# An antibody Fv against a Nocardia DUF4351 protein

The target, a DUF4351 domain-containing protein from Nocardia asteroides: MSEPEALVTTADRLRAEGELRGRAEGEARGEVRGVVKTLLNQLRLKFGVVPEDVVETVRVADPDDLNRWAGQILTADTIEETLR

The starting Fv: VH: QVQLQQSDAELVKPGASVKISCKASGYNGTFIILHWAKQKPEQGLEWIGYIDLKLGKTKYNEKFKGKATLTADKSSSTAYMQLNSLTSEDSAVYFCKRSAIEHWGQGTTLTVSS VL: DIQMTQSPASLSVSVGETVTITCRASENINNNLAWYQQKQGKSPQLLVYAANKLKDGVPSRFSGSGSGTQYSLKINSLQSEDFGSYYCQHDYYGIITFGGGTRLEIK

Structure prediction before any mutation:
Amino acid sequence: MSEPEALVTTADRLRAEGELRGRAEGEARGEVRGVVKTLLNQLRLKFGVVPEDVVETVRVADPDDLNRWAGQILTADTIEETLR
Amino acid sequence: QVQLQQSDAELVKPGASVKISCKASGYNGTFIILHWAKQKPEQGLEWIGYIDLKLGKTKYNEKFKGKATLTADKSSSTAYMQLNSLTSEDSAVYFCKRSAIEHWGQGTTLTVSS
Amino acid sequence: DIQMTQSPASLSVSVGETVTITCRASENINNNLAWYQQKQGKSPQLLVYAANKLKDGVPSRFSGSGSGTQYSLKINSLQSEDFGSYYCQHDYYGIITFGGGTRLEIK
């Protein structure tokens, strides 16, 4: 019998990790995670559901890209335009 | 829902180059990150790097810079890994995978033999 | 760079026994750790994510635990299908680090 395979999304993982994590992590790692979390929340607030692969794209991004995207969200009409 | 289909096994001679492919069927042109990993016989897994199919961005494990080159063809939803200057140390199974923790391709076996 | 030290490298046990595999990180990884099972000739399959969350469909005899730098995968009452290799994995925003692996063999 074959059941649909359950997938663990990047968003599920980040949520679970956030629930277990205190402020014990080093400054640099905490700062990157904070910037990613903020941008993902902004995308959700502006555009609604954020697709799983977008979450991963944001999570792997360099700080310079994250900062640029945070500015672009103010004027972009889509997630794709935001992440150019 | 996305399925990853990798190219067939390769048998090559030392010094040659090889290009392994990973096609993301079911991919609809949105953002996707594909990672690559190496597994030598009876040994563990090593991360090689990733490529972002939408944005074209890559990141490499320092150990594999110069050895591996990651590229993509957006129109066919296919990622490629080229391995250069092959030696017996490059004989391994190579996996592509979607996301950091799930969706592995079936693996491509590379045998480098004189 | 974060180092992941997995032990033991191999283990021979009988069906019905309980096994614990450990993974130690060189620094606090805040539960960013996954466990995989790999059968001979197959791709790895996810068992546990976020250190202690069991993937849907994985038998409950598998469990993950730990925090900070020390993590464990426990397999209660081993079944014949549980033999194979096990890997821990940490990822940090696009960088993946694997443990060295544990080969679990029937005694």

H: and L: mark heavy- and light-chain positions, numbered sequentially along each chain; unprefixed residues in contacts are the target's. Structures and binding outcomes are computed, not measured, and may be mistaken.

The site is largely helical. Initially, the heavy chain covers D53 to V60, reaching D62, D65, W69, E80 and L83, while the light chain meets R29 and V32.

## The light-chain rim and CDR-H1

Problem: What does L:N52V do in CDR-L2?

Solution: Predicted binding is essentially unchanged. Neither side chain holds a steady target contact, so the start remains the current lead.

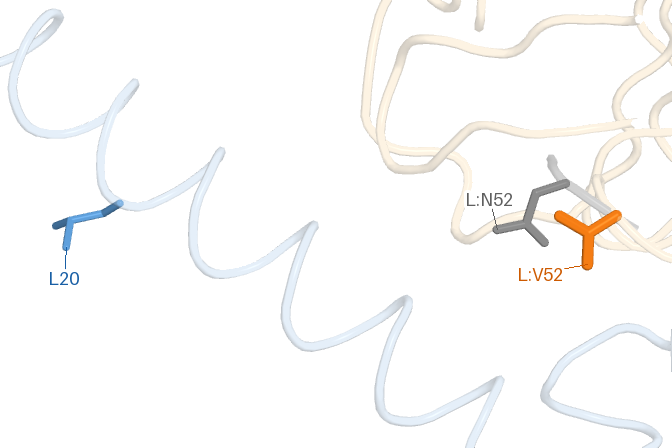
L:N52V near target L20, with old side chains gray, new ones orange and target residues blue. In every panel, a dashed line is a polar contact in that particular model; a bond that most other predictions lack is treated as absent in the text.

Problem: How does H:I33L with L:N30Y fare?

Solution: This mutant is a poorer predicted binder and is dropped. Leucine keeps isoleucine's contacts with E56 and V60 but loses T57. The tyrosine gains packing against R33, yet the pose shifts, L:H90 loses its hydrogen bond to R29, and L:D91 nears the like-charged E56.

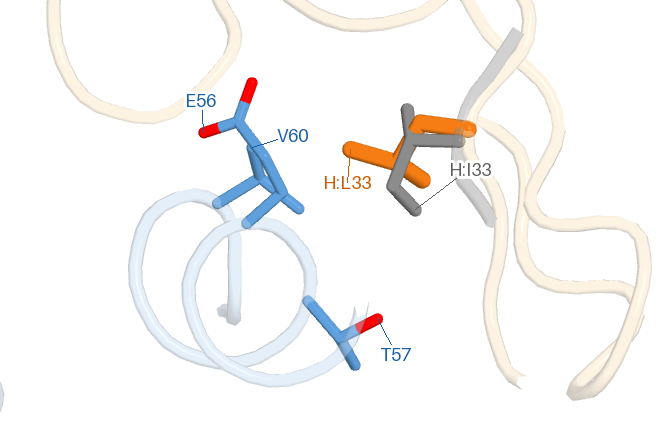
H:I33L with target E56, T57 and V60.

Problem: What follows from L:E27I and L:N28Y?

Solution: The modelled interface holds level, and the current lead stays. Isoleucine trades a salt bridge to R29 for packing against G22, E25 and R29, perhaps an even exchange. L:28 only grazes R29 either way.

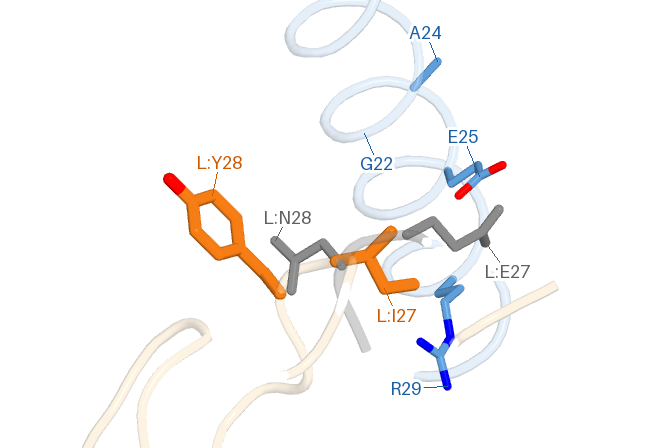
L:E27I and L:N28Y with target G22, E25 and R29.

Problem: What about H:F31Y with H:I33V?

Solution: Predicted binding is stronger, making this the current lead. H:Y31 still rests on D53, V54, T57 and L83, leaves E80, and adds a backbone hydrogen bond to D53. The smaller valine keeps E56 and V60 but releases T57. In the shifted pose, H:T30 bonds to D53 and H:D52 to T57, possibly offsetting the lost H:R98–D53 salt bridge. Neither change can be credited alone.

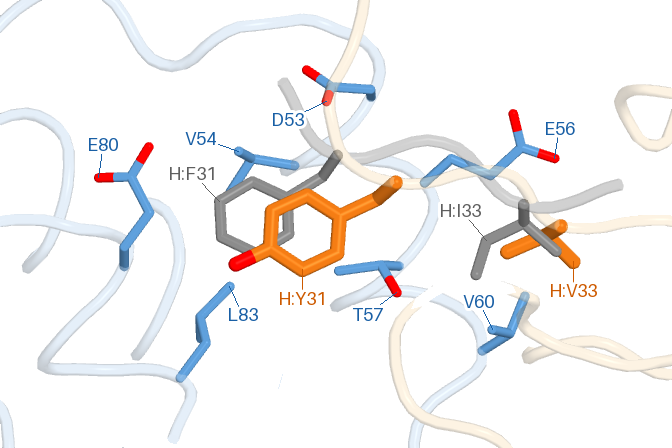
H:F31Y and H:I33V with target D53, V54, E56, T57, V60 and L83.

## H:30 and the third loops

Problem: What happens with H:T30I and L:Y93G?

Solution: The modelled interface deteriorates sharply, with no reliable pose, and both changes are discarded. H:T30 makes a backbone hydrogen bond to D53 in the current lead, while L:Y93 lies against V32, R33 and V36 and bonds to R33's backbone. Glycine removes that side chain and may loosen the loop, though either change could be responsible.

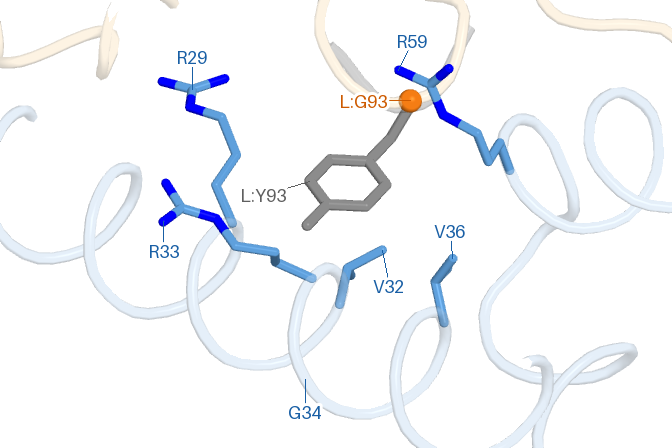
L:Y93G laid onto the earlier pose, with target V32, R33 and V36.

Problem: And H:T30Y with H:S99V?

Solution: Predicted binding is far weaker, again without a dependable pose, so the current lead stands. H:S99 only brushes E56 beforehand. Both changes enlarge small polar residues, suggesting crowding or disturbed loops.

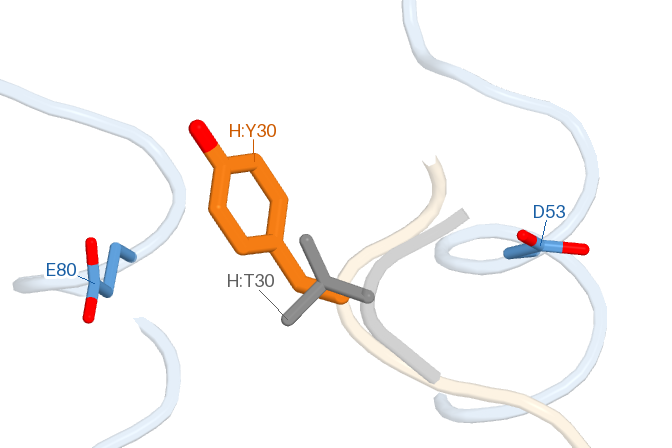
H:T30Y with target D53 and E80.

## The target's arginines and CDR-H2

Problem: What does L:Y92F do by itself?

Solution: It gives a better predicted binder, now the current lead. Tyrosine packs against R29 and R33 and bonds to R29's backbone; phenylalanine lies against R29 and V32 in a shifted pose. Removing the hydroxyl may let the ring settle better on the helix's nonpolar parts.

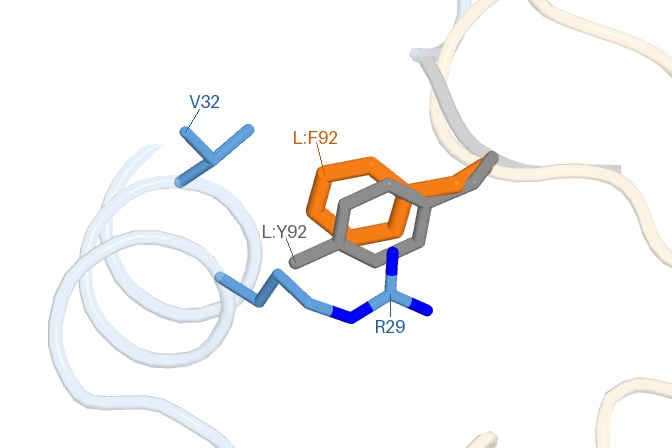
L:Y92F with target R29 and V32, the old binder laid onto the new pose.

Problem: How do H:D52A and L:N32E fare together?

Solution: The modelled interface improves, and both are carried forward. L:32 exchanges contacts with R13 and E17 for a salt bridge to R33, a natural partner for glutamate. Alanine gives up the hydrogen bond to T57 and just reaches V60. As the pose moves, H:Y31's backbone bond switches from D53 to T57, and H:K54 and H:L55 pack against T57. H:T30 and H:Y50 lose their hydrogen bonds. Charge pairing and repacking may both help.

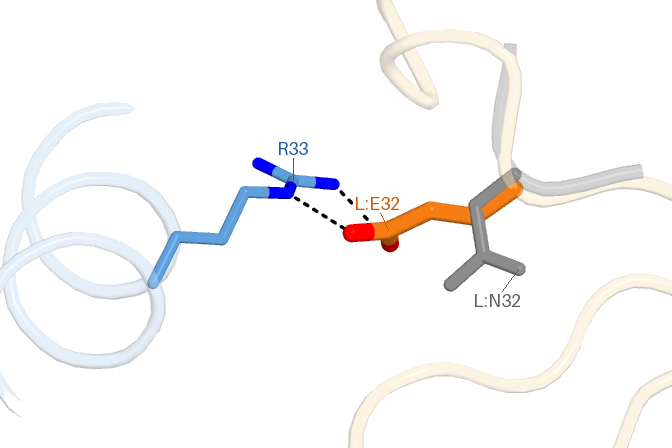
L:N32E with target R33, the old binder laid onto the new pose.

Problem: What comes of H:K54Y with L:Y93D?

Solution: Predicted binding strengthens, and this mutant becomes the current lead. H:Y54 keeps lysine's packing against T57 and L83 and adds a hydrogen bond to L83's backbone. L:93 loses its packing on V32, R33, V36 and R59; aspartate only skims the surface, though nearby arginines may suit its charge. The pose shifts, bringing H:I32 against D53 and H:S99 against E56.

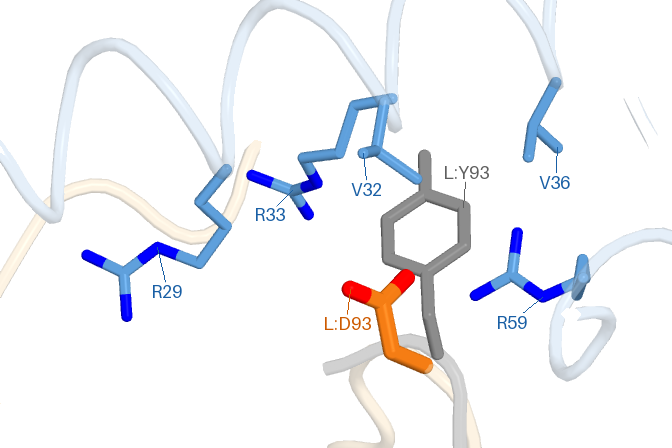
L:Y93D with target R29, V32, R33, V36 and R59.

Problem: What is the effect of L:D91L and L:F92G?

Solution: Predicted binding stays about level, and neither is kept. Leucine removes the like charge beside E56, while glycine abandons the ring's packing on R29 and R33. The new pose loses the L:E32 salt bridge but gains an H:S99–E56 hydrogen bond, so gains and losses may cancel.

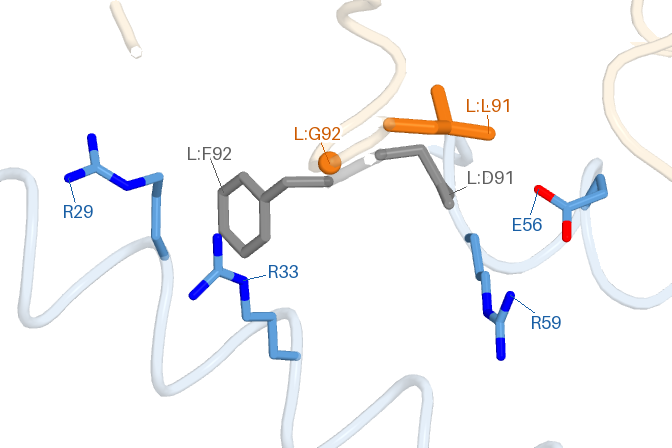
L:D91L and L:F92G with target R29, R33 and E56.

## The heavy-chain loops and CDR-L3

Problem: How does H:Y31F with H:S99L compare?

Solution: The modelled interface deteriorates, so the current lead stays. Phenylalanine keeps tyrosine's contacts and adds T57 and E80 packing; leucine, like serine, touches E56. The pose shifts and H:I32 leaves D53, but the contacts do not clearly explain the decline.

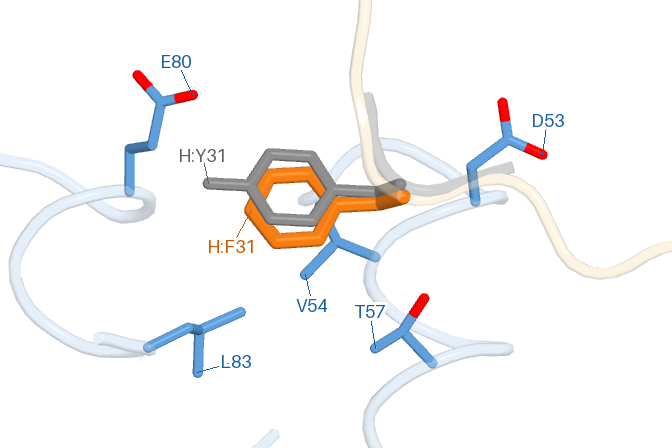
H:Y31F with target D53, V54, T57, E80 and L83.

Problem: What do H:A100S and L:K53N do?

Solution: The mutant is a comparable predicted binder and is not adopted. Serine grazes E56, as alanine does, and also R59. L:53 has no lasting target contact either way.

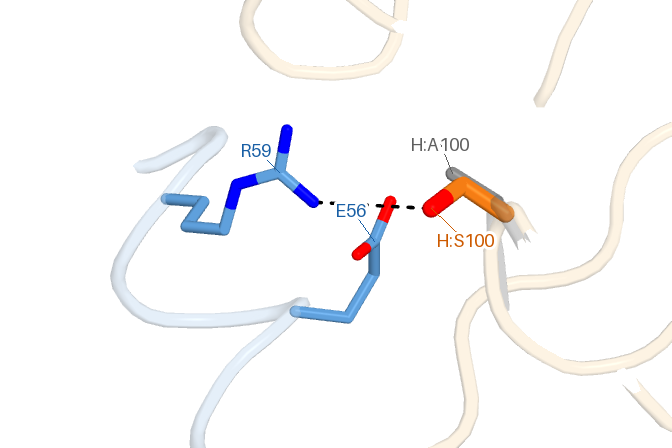
H:A100S with target E56 and R59.

Problem: What happens with H:Y54F and H:L55F?

Solution: Predicted binding is much weaker, and the pair is dropped. Without its hydroxyl, H:54 loses the bond to L83's backbone, and it also leaves T57. Phenylalanine at H:55 keeps T57 and W69 but loses leucine's contacts with V60 and A61, perhaps because a rigid ring fits poorly. The shifted pose also parts H:I32 from D53 and H:S99 from E56.

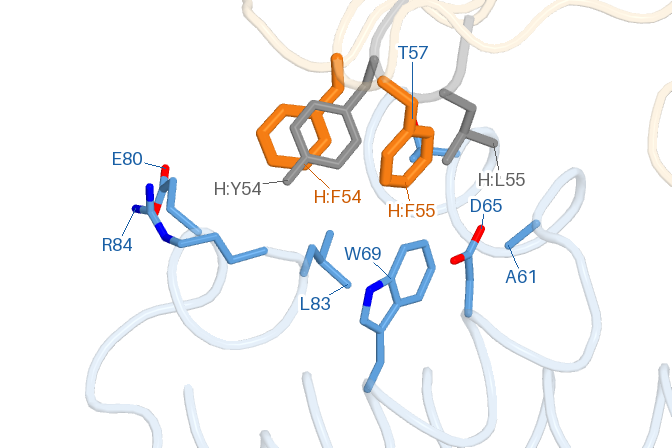
H:Y54F and H:L55F with target T57, A61, W69 and L83.

Problem: What about H:V33I with L:F92L?

Solution: This is a poorer predicted binder, leaving the current lead in place. Isoleucine adds V60 to valine's E56 contact, but H:I32 leaves D53 and H:Y54 leaves T57, possibly displaced by the extra bulk. Leucine at L:92 keeps R33 but loses R29.

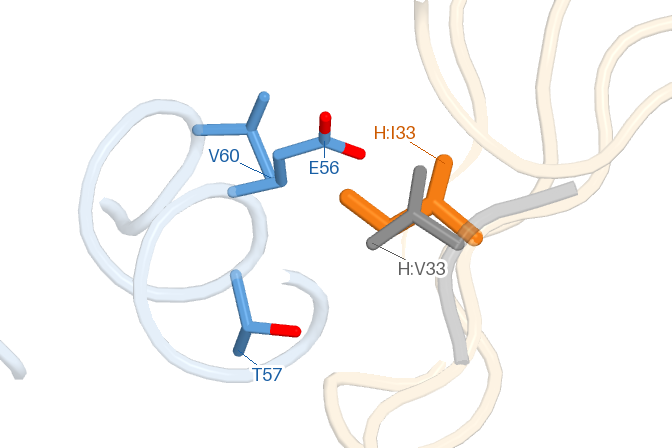
H:V33I with target E56, T57 and V60.

Problem: How do L:F92N and L:D93W fare?

Solution: The modelled interface is neither better nor worse, and the current lead stays. Asparagine replaces ring packing with a hydrogen bond to R33, while tryptophan covers R33, V36 and R59 more closely than aspartate. The pose shifts and the L:E32 salt bridge goes, perhaps cancelling these gains.

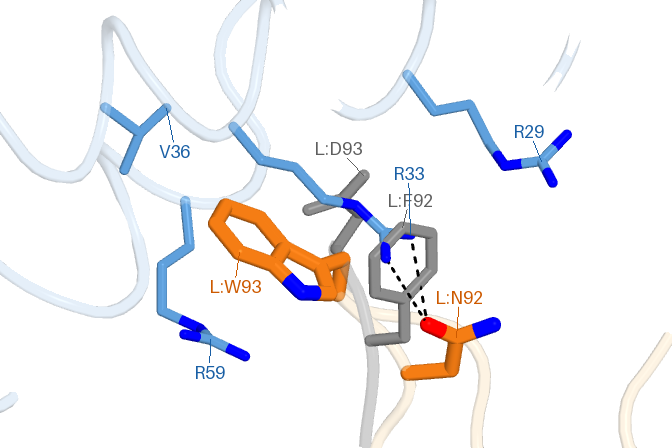
L:F92N and L:D93W with target R29, R33, V36 and R59.

## The whole interface

The best design carries H:F31Y, H:I33V, H:D52A, H:K54Y, L:N32E, L:Y92F and L:Y93D. It is a far better predicted binder than the start, with a confidently modelled interface.

Its sequence: VH: QVQLQQSDAELVKPGASVKISCKASGYNGTYIVLHWAKQKPEQGLEWIGYIALYLGKTKYNEKFKGKATLTADKSSSTAYMQLNSLTSEDSAVYFCKRSAIEHWGQGTTLTVSS VL: DIQMTQSPASLSVSVGETVTITCRASENINNELAWYQQKQGKSPQLLVYAANKLKDGVPSRFSGSGSGTQYSLKINSLQSEDFGSYYCQHDFDGIITFGGGTRLEIK

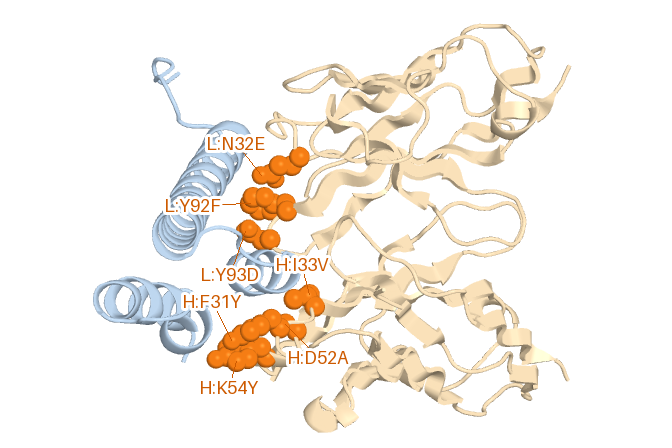
The final complex, target pale blue and binder pale orange, with changed side chains as orange spheres.

## What this target wants

The predictions favor heavy-chain packing over the patch from D53 to V60 and L83: tyrosine at H:31, compact valine at H:33, tyrosine at H:54 to reach L83's backbone, and leucine at H:55 against T57, V60, A61 and W69. Small alanine suits H:52. Opposite charges border the patch, H:R98 meeting D53 and H:K57 meeting D62.

On the light chain, they favor glutamate at L:32 opposite R33 and phenylalanine over tyrosine at L:92, although paired changes can replace that ring without predicted loss. L:93 accommodates aspartate or a large aromatic.

They argue against larger, more hydrophobic residues at H:30 and H:99, extra bulk at H:33, phenylalanines at H:54 and H:55 together, and glycine at L:93. Each warning comes from paired changes, so individual blame remains uncertain.